# Tuning a minibinder against a winged helix domain

The target is a winged helix DNA-binding domain-containing protein from Actinomycetes, and the starting design is a helical minibinder of 68 residues. All structures and binding outcomes here are computed, not measured.

Target sequence: MTTKSGAPDPDVLEPDEAFGTLPKLKLAAFLAGCAEAEFGTVAETCAIAGPTLSKAATALEEAGYVRIRKGHVGRRPRTWLSLTAEGRTAFDRHLAALARLTEAGRAQAENVQQ

Starting binder sequence: SFRAFAAVLRRRLERHSGLKSERQRRAYRRALEILDEEEPREREEGLSEAEAIVIAAELLALLAEVIQ

In silico complex, binder last:
Amino acid sequence: MTTKSGAPDPDVLEPDEAFGTLPKLKLAAFLAGCAEAEFGTVAETCAIAGPTLSKAATALEEAGYVRIRKGHVGRRPRTWLSLTAEGRTAFDRHLAALARLTEAGRAQAENVQQ
Amino acid sequence: SFRAFAAVLRRRLERHSGLKSERQRRAYRRALEILDEEEPREREEGLSEAEAIVIAAELLALLAEVIQ
């Protein structure tokens, strides 16, 4: 049975390709720590160029993991970003999958150095 | 590198003022605890790439709590 690429099988703990670039990972990790964040704050704090952050946010929104809320402060357009409930769950699973890789990597490094 | 990332993050945390809630203070303390534990480990034993990524992700989430 072929599973869809880009959507992890909930019964198999493996890294989620949606978080597979550094900007996507940084964005998700930052949003995991807050209810919502303004686009400029994320860009500055995570050191992600605006166009790169925009692409990462759009990709995660398309996966259903990020919500993009647009509005204004006065006449200035502003953008807010947040993890959806599905995105929070997916990110937690992604970190758990990476944690398994850290255990495997340590075991392999010790065998090589022995 | 994790060493460079950790140094930048520690400076940003230590320069932050305006810890206004208990949630922010807990996040600040937890972030420093992780840095204090993992920086010496990195220097003495090294960290795998996957370990460094997981630790960095947790630290970024805590930073977000501190500055929000």
């Amino acid at each position: 049975m072929t599973t869809k690429s880009g959507a992890p099988d909930p019964d198999v703990l493996e890294p989620d390709e949606a978080f597979g670039t550094l900007p996507k990972l940084k964005l998700a990790a930052f949003l995991a720590g807050c209810a919502e964040a303004e686009f400029g704050t994320v860009a500055e704090t995570c050191a992600i160029a605006g166009p790169t952050l925009s692409k990462a946010a759009t990709a995660l929104e398309e996966a259903g993991y990020v919500r993009i809320r647009k509005g204004h402060v006065g006449r200035r357009p502003r953008t807010w970003l947040s993890l959806t409930a599905e995105g929070r769950t997916a990110f937690d699973r992604h970190l758990a999958a990476l944690a398994r890789l850290t255990e495997a990597g340590r075991a392999q490094a010790e065998n090589v150095q022995q | 590198s994790f060493r460079a990332f950790a140094a930048v993050l520690r400076r940003r945390l230590e320069r932050h003022s305006g810890l206004k809630s208990e949630r922010q203070r807990r996040a600040y303390r937890r972030a420093l605890e992780i840095l204090d534990e993992e920086e010496p480990r990195e220097r003495e034993e090294g960290l795998s790439e996957a370990e460094a990524i997981v630790i960095a992700a947790e630290l970024l989430a805590l930073l977000a709590e501190v500055i929000q």

The starting design has no well-defined position on the target, so its contacts cannot be assigned. Each variant makes one mutation in the binder and is compared with the parent, the best design so far. A mutation is carried forward only when its variant becomes the new parent.

## A64S

Ala64, in the binder's third helix, becomes serine, adding a hydroxyl to a very small side chain. Does this make a better or a worse binder?

Result: A worse binder, by prediction. The pose remains uncertain, so contacts offer no explanation, though serine does generally favor helices less than alanine.

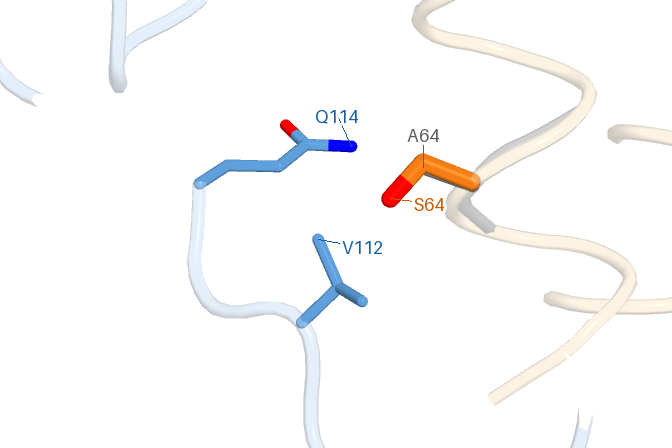
A64S near target Val112 and Gln114, with the old binder laid onto the new pose; the old side chain is gray, the new one orange and target residues blue. These views use one predicted model apiece and draw its polar contacts as dashes; the text follows the consensus of the predictions, so the two can differ.

## V54A

Binder Val54, also in helix 3 and without assigned contacts, shrinks to alanine. What is the effect on binding?

Result: Negative, in the prediction. Neither design settles on the target. Removing two methyl groups may sacrifice useful hydrophobic surface.

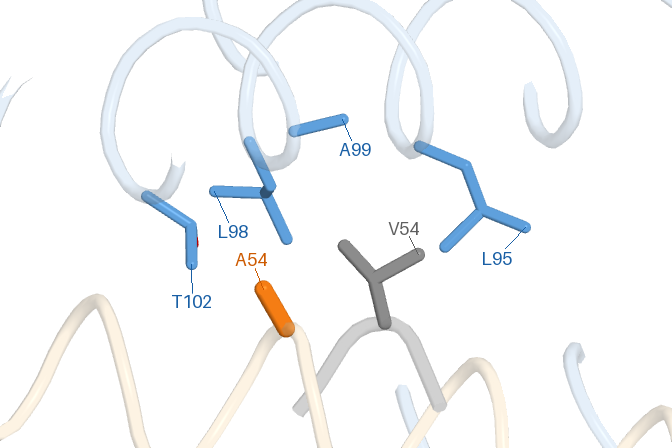
V54A with target Leu95, Leu98, Ala99 and Thr102.

## E51Q

Glu51 in binder helix 3 has no established partner. Glutamine keeps its length but removes its charge. What is the binding outcome?

Result: No meaningful shift is predicted, and the parent stays. With both poses unresolved, this says little about whether the charge could matter at an interface.

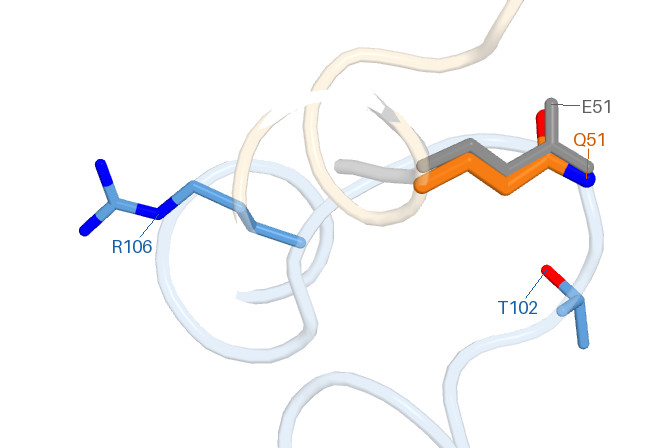
E51Q with target Thr102 and Arg106.

## A50L

Binder Ala50, another helix 3 residue with no known contacts, grows into leucine. What does this do to binding?

Result: It enhances predicted binding, and A50L becomes the parent. The binder now takes a defined position, with Leu50 against target Leu98, Leu101 and Thr102. Leucine probably reaches a largely nonpolar patch of target helix that alanine is too short to cover.

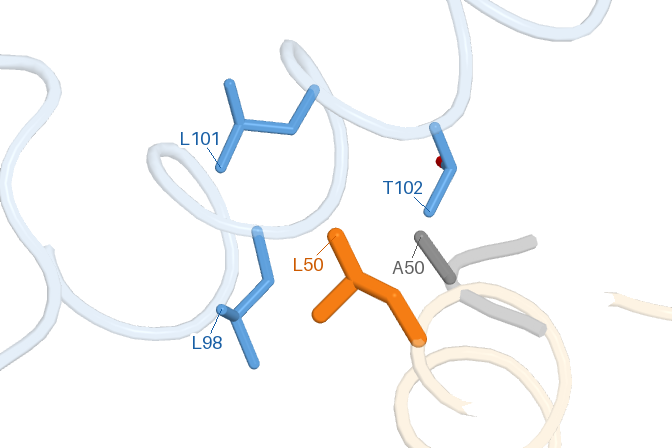
A50L with target Leu98, Leu101 and Thr102.

## E51N

In the new parent, binder Glu51 rests against target Thr102. Asparagine is shorter and neutral. Is the binder better or worse for the change?

Result: Worse, according to the model, and the pose becomes uncertain. Asparagine may lack the reach to meet Thr102, and it is also a poorer helix former.

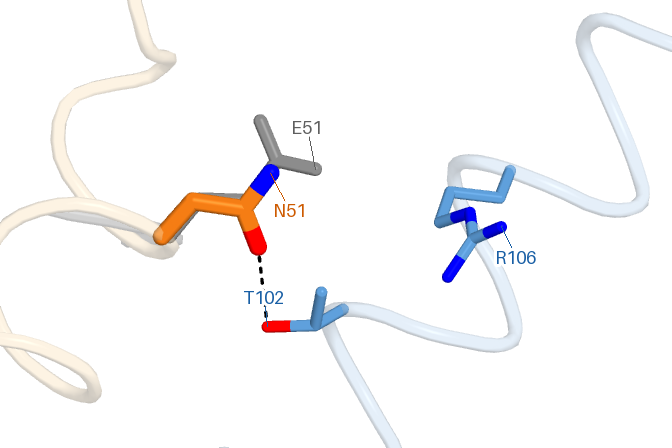
E51N with target Thr102 and Arg106.

## E65P

Binder Glu65, near the end of helix 3, lies against target Gly33, and their backbones share a hydrogen bond. What effect does proline have here?

Result: Strongly negative, as computed, with no reliable placement left. Proline has a rigid ring and no backbone NH, so it likely distorts the helix just where the two main chains meet.

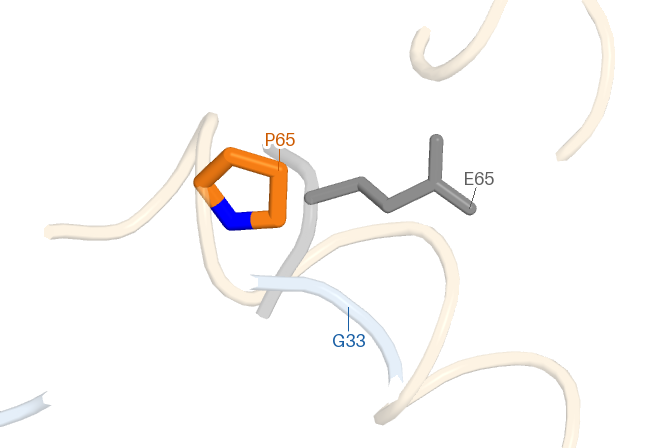
E65P with target Gly33.

## R12P

Arg12, in the binder's first helix, only grazes target Thr45. What is the outcome of replacing it with proline?

Result: A reduction in predicted binding, and the pose is no longer clear. So light a contact seems unlikely to account for this. More plausibly, proline disrupts helix 1 and the fold it supports.

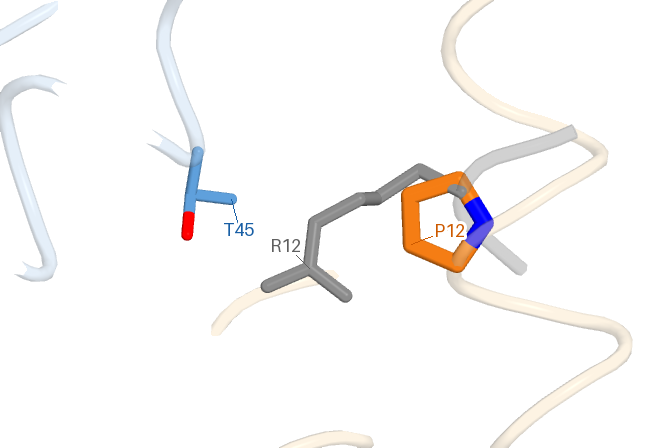
R12P with target Thr45.

## A57S

Binder Ala57, midway along helix 3, sits against target Leu95. How does serine in its place affect binding?

Result: It leaves predicted binding about the same, so the parent is kept. Ser57 still meets Leu95, and binder Leu60 picks up a contact with target Phe30. Serine appears small enough to fit, without its hydroxyl offering any advantage.

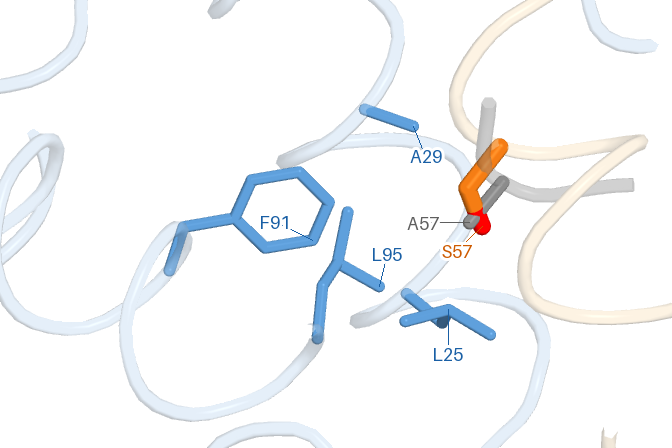
A57S with target Leu25, Ala29, Phe91 and Leu95.

## E51D

Binder Glu51, which leans on target Thr102, becomes aspartate, keeping the charge on a chain one carbon shorter. Does a better or a worse binder emerge?

Result: A worse one is predicted, with no dependable pose. Aspartate and asparagine both fall short, which suggests that length or helix preference matters and that charge alone is insufficient.

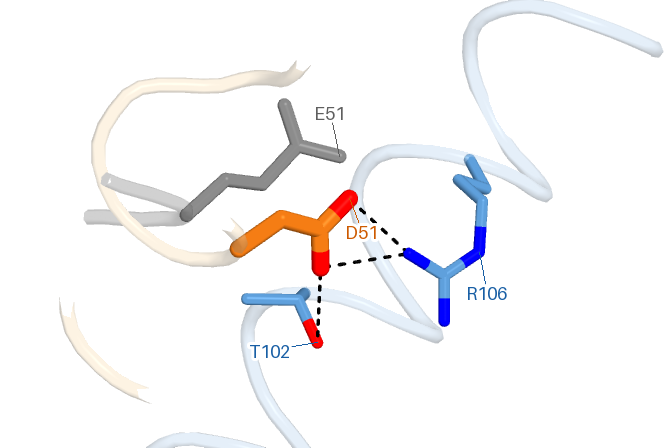
E51D with target Thr102 and Arg106.

## L50W

Binder Leu50 covers target Leu98, Leu101 and Thr102. Tryptophan offers a much larger, flat aromatic surface. What is its effect?

Result: Negative, by prediction, and the binder loses its defined position. With leucine ahead of both alanine and tryptophan, this patch seems to suit a medium-sized hydrophobic group.

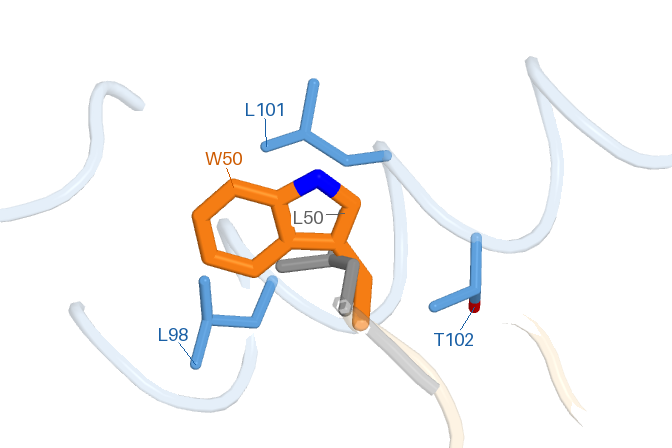
L50W with target Leu98, Leu101 and Thr102.

## Q68H

Gln68, the binder's last residue, lies just beyond helix 3 and touches target Cys34. What is the binding outcome with histidine?

Result: No real shift in the prediction, and glutamine stays. His68 reaches target Phe30 as well as Cys34, but an added contact at a probably mobile chain end may be worth little.

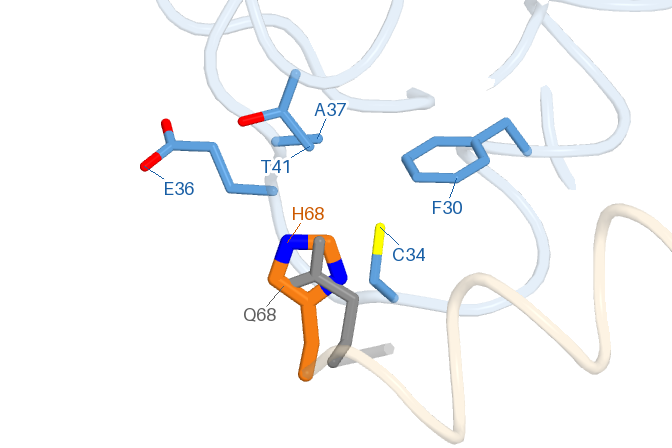
Q68H with target Phe30, Cys34, Glu36, Ala37 and Thr41.

## I53L

Binder Ile53 in helix 3 presses against target Leu25. Leucine has the same atoms, branched one carbon farther from the backbone. What does the swap do?

Result: It strengthens modelled binding, and A50L/I53L becomes the parent. Leu53 touches the same Leu25, so no new partner explains the gain. Leucine's greater helix preference or a snugger fit could be responsible.

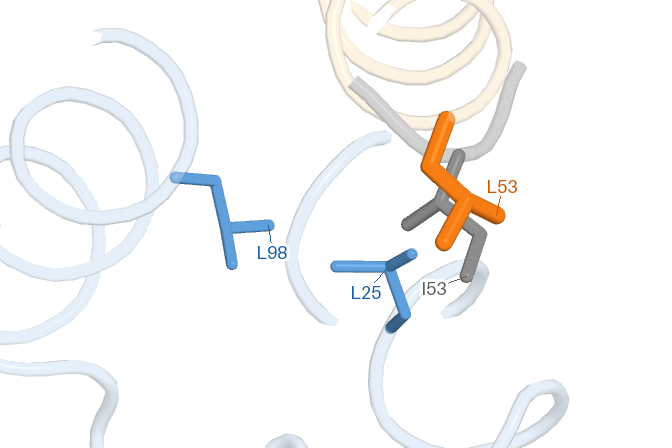
I53L with target Leu25 and Leu98.

## L60F

Binder Leu60 in helix 3 nestles among target Lys26, Ala29 and Cys46. Does the larger phenylalanine make the binder better or worse?

Result: Far worse, as modelled. Phe60 keeps all three neighbors, but the backbone hydrogen bond between binder Glu65 and target Gly33 disappears. The ring may wedge the end of the helix away from the target.

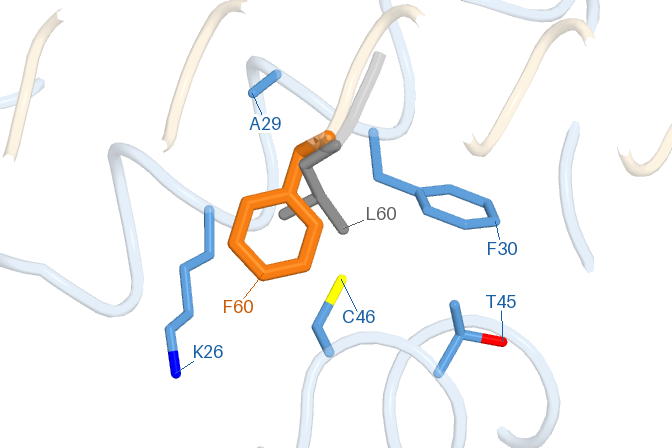
L60F with target Lys26, Ala29, Phe30, Thr45 and Cys46.

## A64N

In the current parent, binder Ala64 fits against target Phe30, Gly33 and Cys34. What is the effect of the larger, polar asparagine?

Result: Strongly negative in the prediction, and the pose becomes unreliable. This close approach probably leaves little room for an amide or its hydrogen-bonding partners. The earlier setback with serine is consistent with a preference for a small, nonpolar helix former.

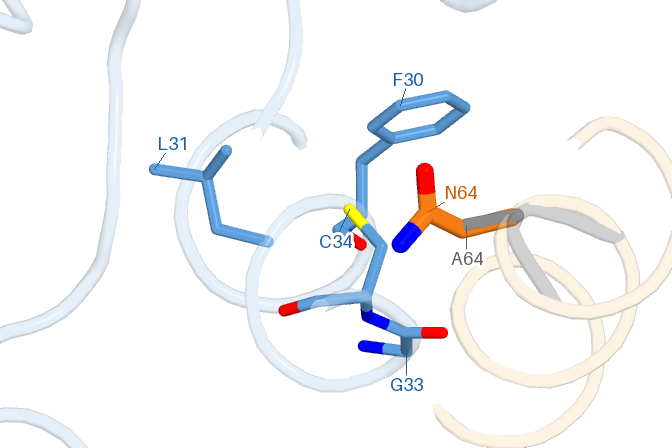
A64N, laid onto the parent's pose, with target Phe30, Leu31, Gly33 and Cys34.

## E51Y

Binder Glu51 now both touches target Thr102 and forms a salt bridge with target Arg106. What outcome follows from a tyrosine here?

Result: A reduction in expected binding. Tyr51 retains Thr102 but cannot form the salt bridge, which likely accounts for the loss. Neutral glutamine was tolerated earlier, but in a design that had no settled pose.

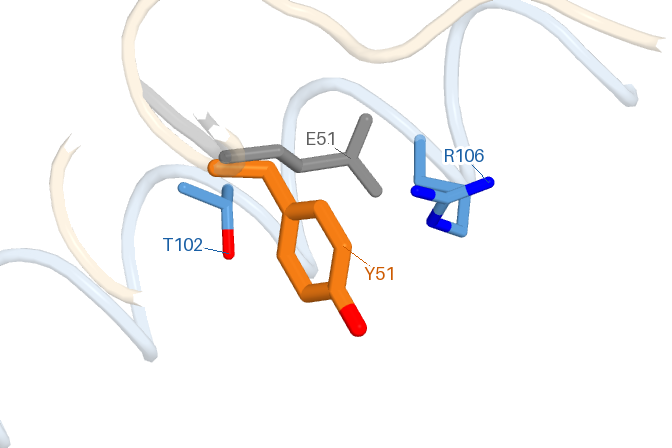
E51Y with target Thr102 and Arg106.

## L60M

Binder Leu60, held among target Lys26, Ala29 and Cys46, becomes methionine, similar in volume but unbranched and flexible. What happens to binding?

Result: Predicted binding is severely impaired, and no clear pose survives. Since phenylalanine also fares badly, the site seems to need leucine's compact, branched shape as well as its hydrophobicity.

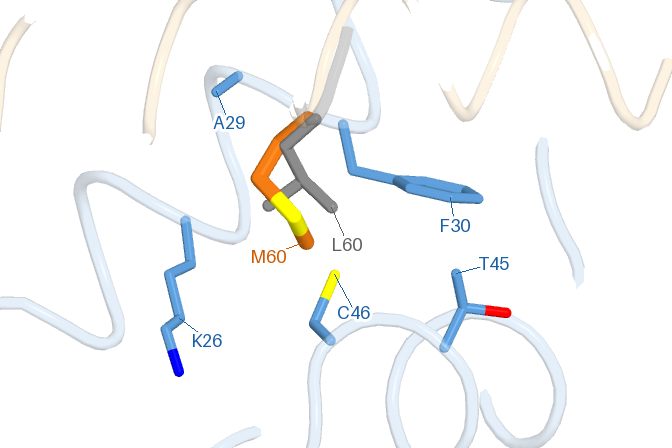
L60M with target Lys26, Ala29, Phe30, Thr45 and Cys46.

## V8R

Val8 in binder helix 1 makes no consistent contact with the target. Does a long, positively charged arginine give a better or a worse binder?

Result: A far better binder is predicted, and A50L/I53L/V8R becomes the parent. Arg8 hydrogen-bonds to the backbones of target Glu44 and Thr45. Binder Arg12, meanwhile, gives up the Glu44 backbone bond and Thr45 contact it had in the previous parent.

These target residues lie at the end of a helix, where exposed carbonyl oxygens welcome a positive hydrogen-bond donor. Arginine seems better placed to reach them from position 8 than from position 12.

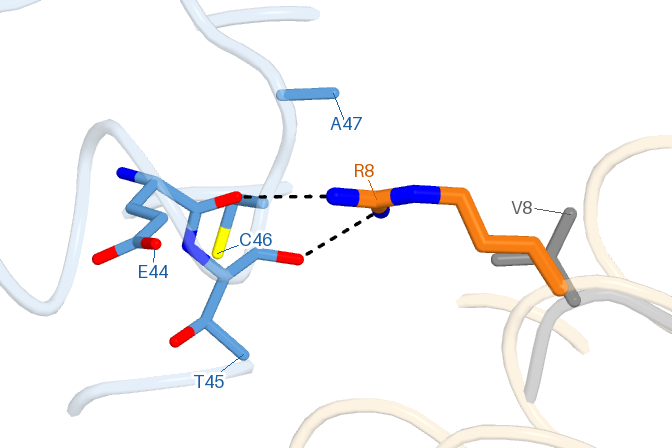
V8R with target Glu44, Thr45, Cys46 and Ala47.

## E14K

Binder Glu14 in helix 1 has no lasting contact with the target. What is the effect of reversing its charge with lysine?

Result: Neutral, as computed, so the parent stands. Lys14 also stays clear of the target, which probably explains the tolerance. Binder Arg12 regains its bond to the target's Glu44 backbone and its contact with Thr45, without evident benefit.

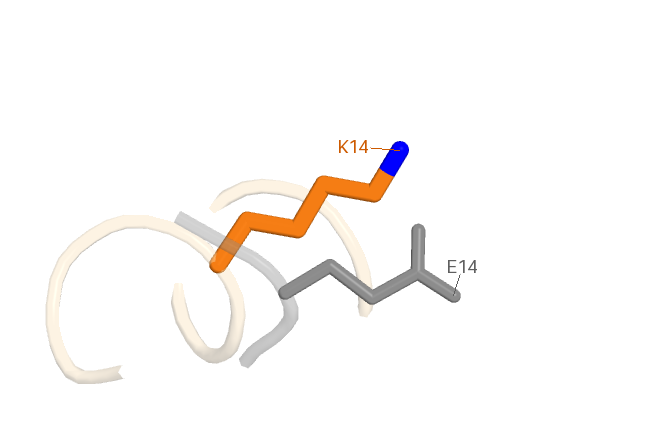
E14K, with no target residue near enough to be drawn.

## What this target wants from a binder

The best design overall is A50L/I53L/V8R. It is predicted to bind far better than the start, with a confidently modelled interface.

Final binder sequence: SFRAFAARLRRRLERHSGLKSERQRRAYRRALEILDEEEPREREEGLSELEALVIAAELLALLAEVIQ

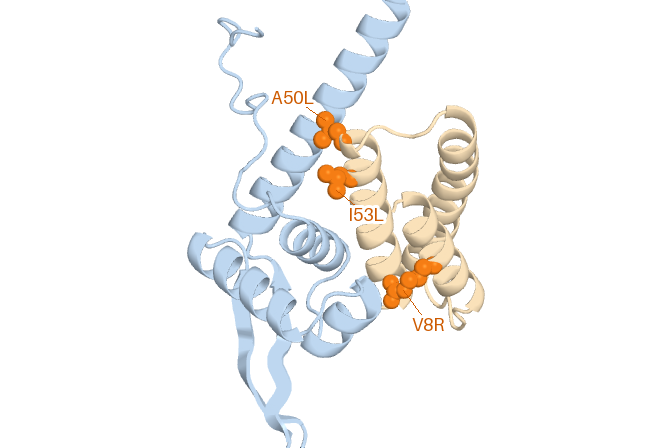
The final complex, with the target pale blue, the binder pale orange and the side chains that differ from the start as orange spheres.

The predictions favor a mostly hydrophobic face along binder helix 3. Leucine is preferred at position 50, against target Leu98, Leu101 and Thr102; at 53, against Leu25; and at 60, against Lys26 and Ala29. Binder Val54 adds packing with target Leu98. Small residues suit position 57, where alanine or serine meets target Leu95, and position 64, where alanine fits against Phe30, Gly33 and Cys34. Binder Leu63 and Ile67 both touch target Thr45, and Ile67 also meets Phe30, though neither binder position is varied here.

Around this face, the predictions favor three polar anchors: binder Arg8 on the backbone of target Glu44 and Thr45, binder Glu51 paired with target Arg106, and an undistorted backbone at binder position 65 bonding to target Gly33. Binder positions 14 and 68 accept the substitutions tried.

They disfavor proline at binder positions 12 and 65, large aromatic rings at 50 and 60, methionine at 60, alanine at 50 or 54, polar residues at 64, and shorter or aromatic replacements for Glu51.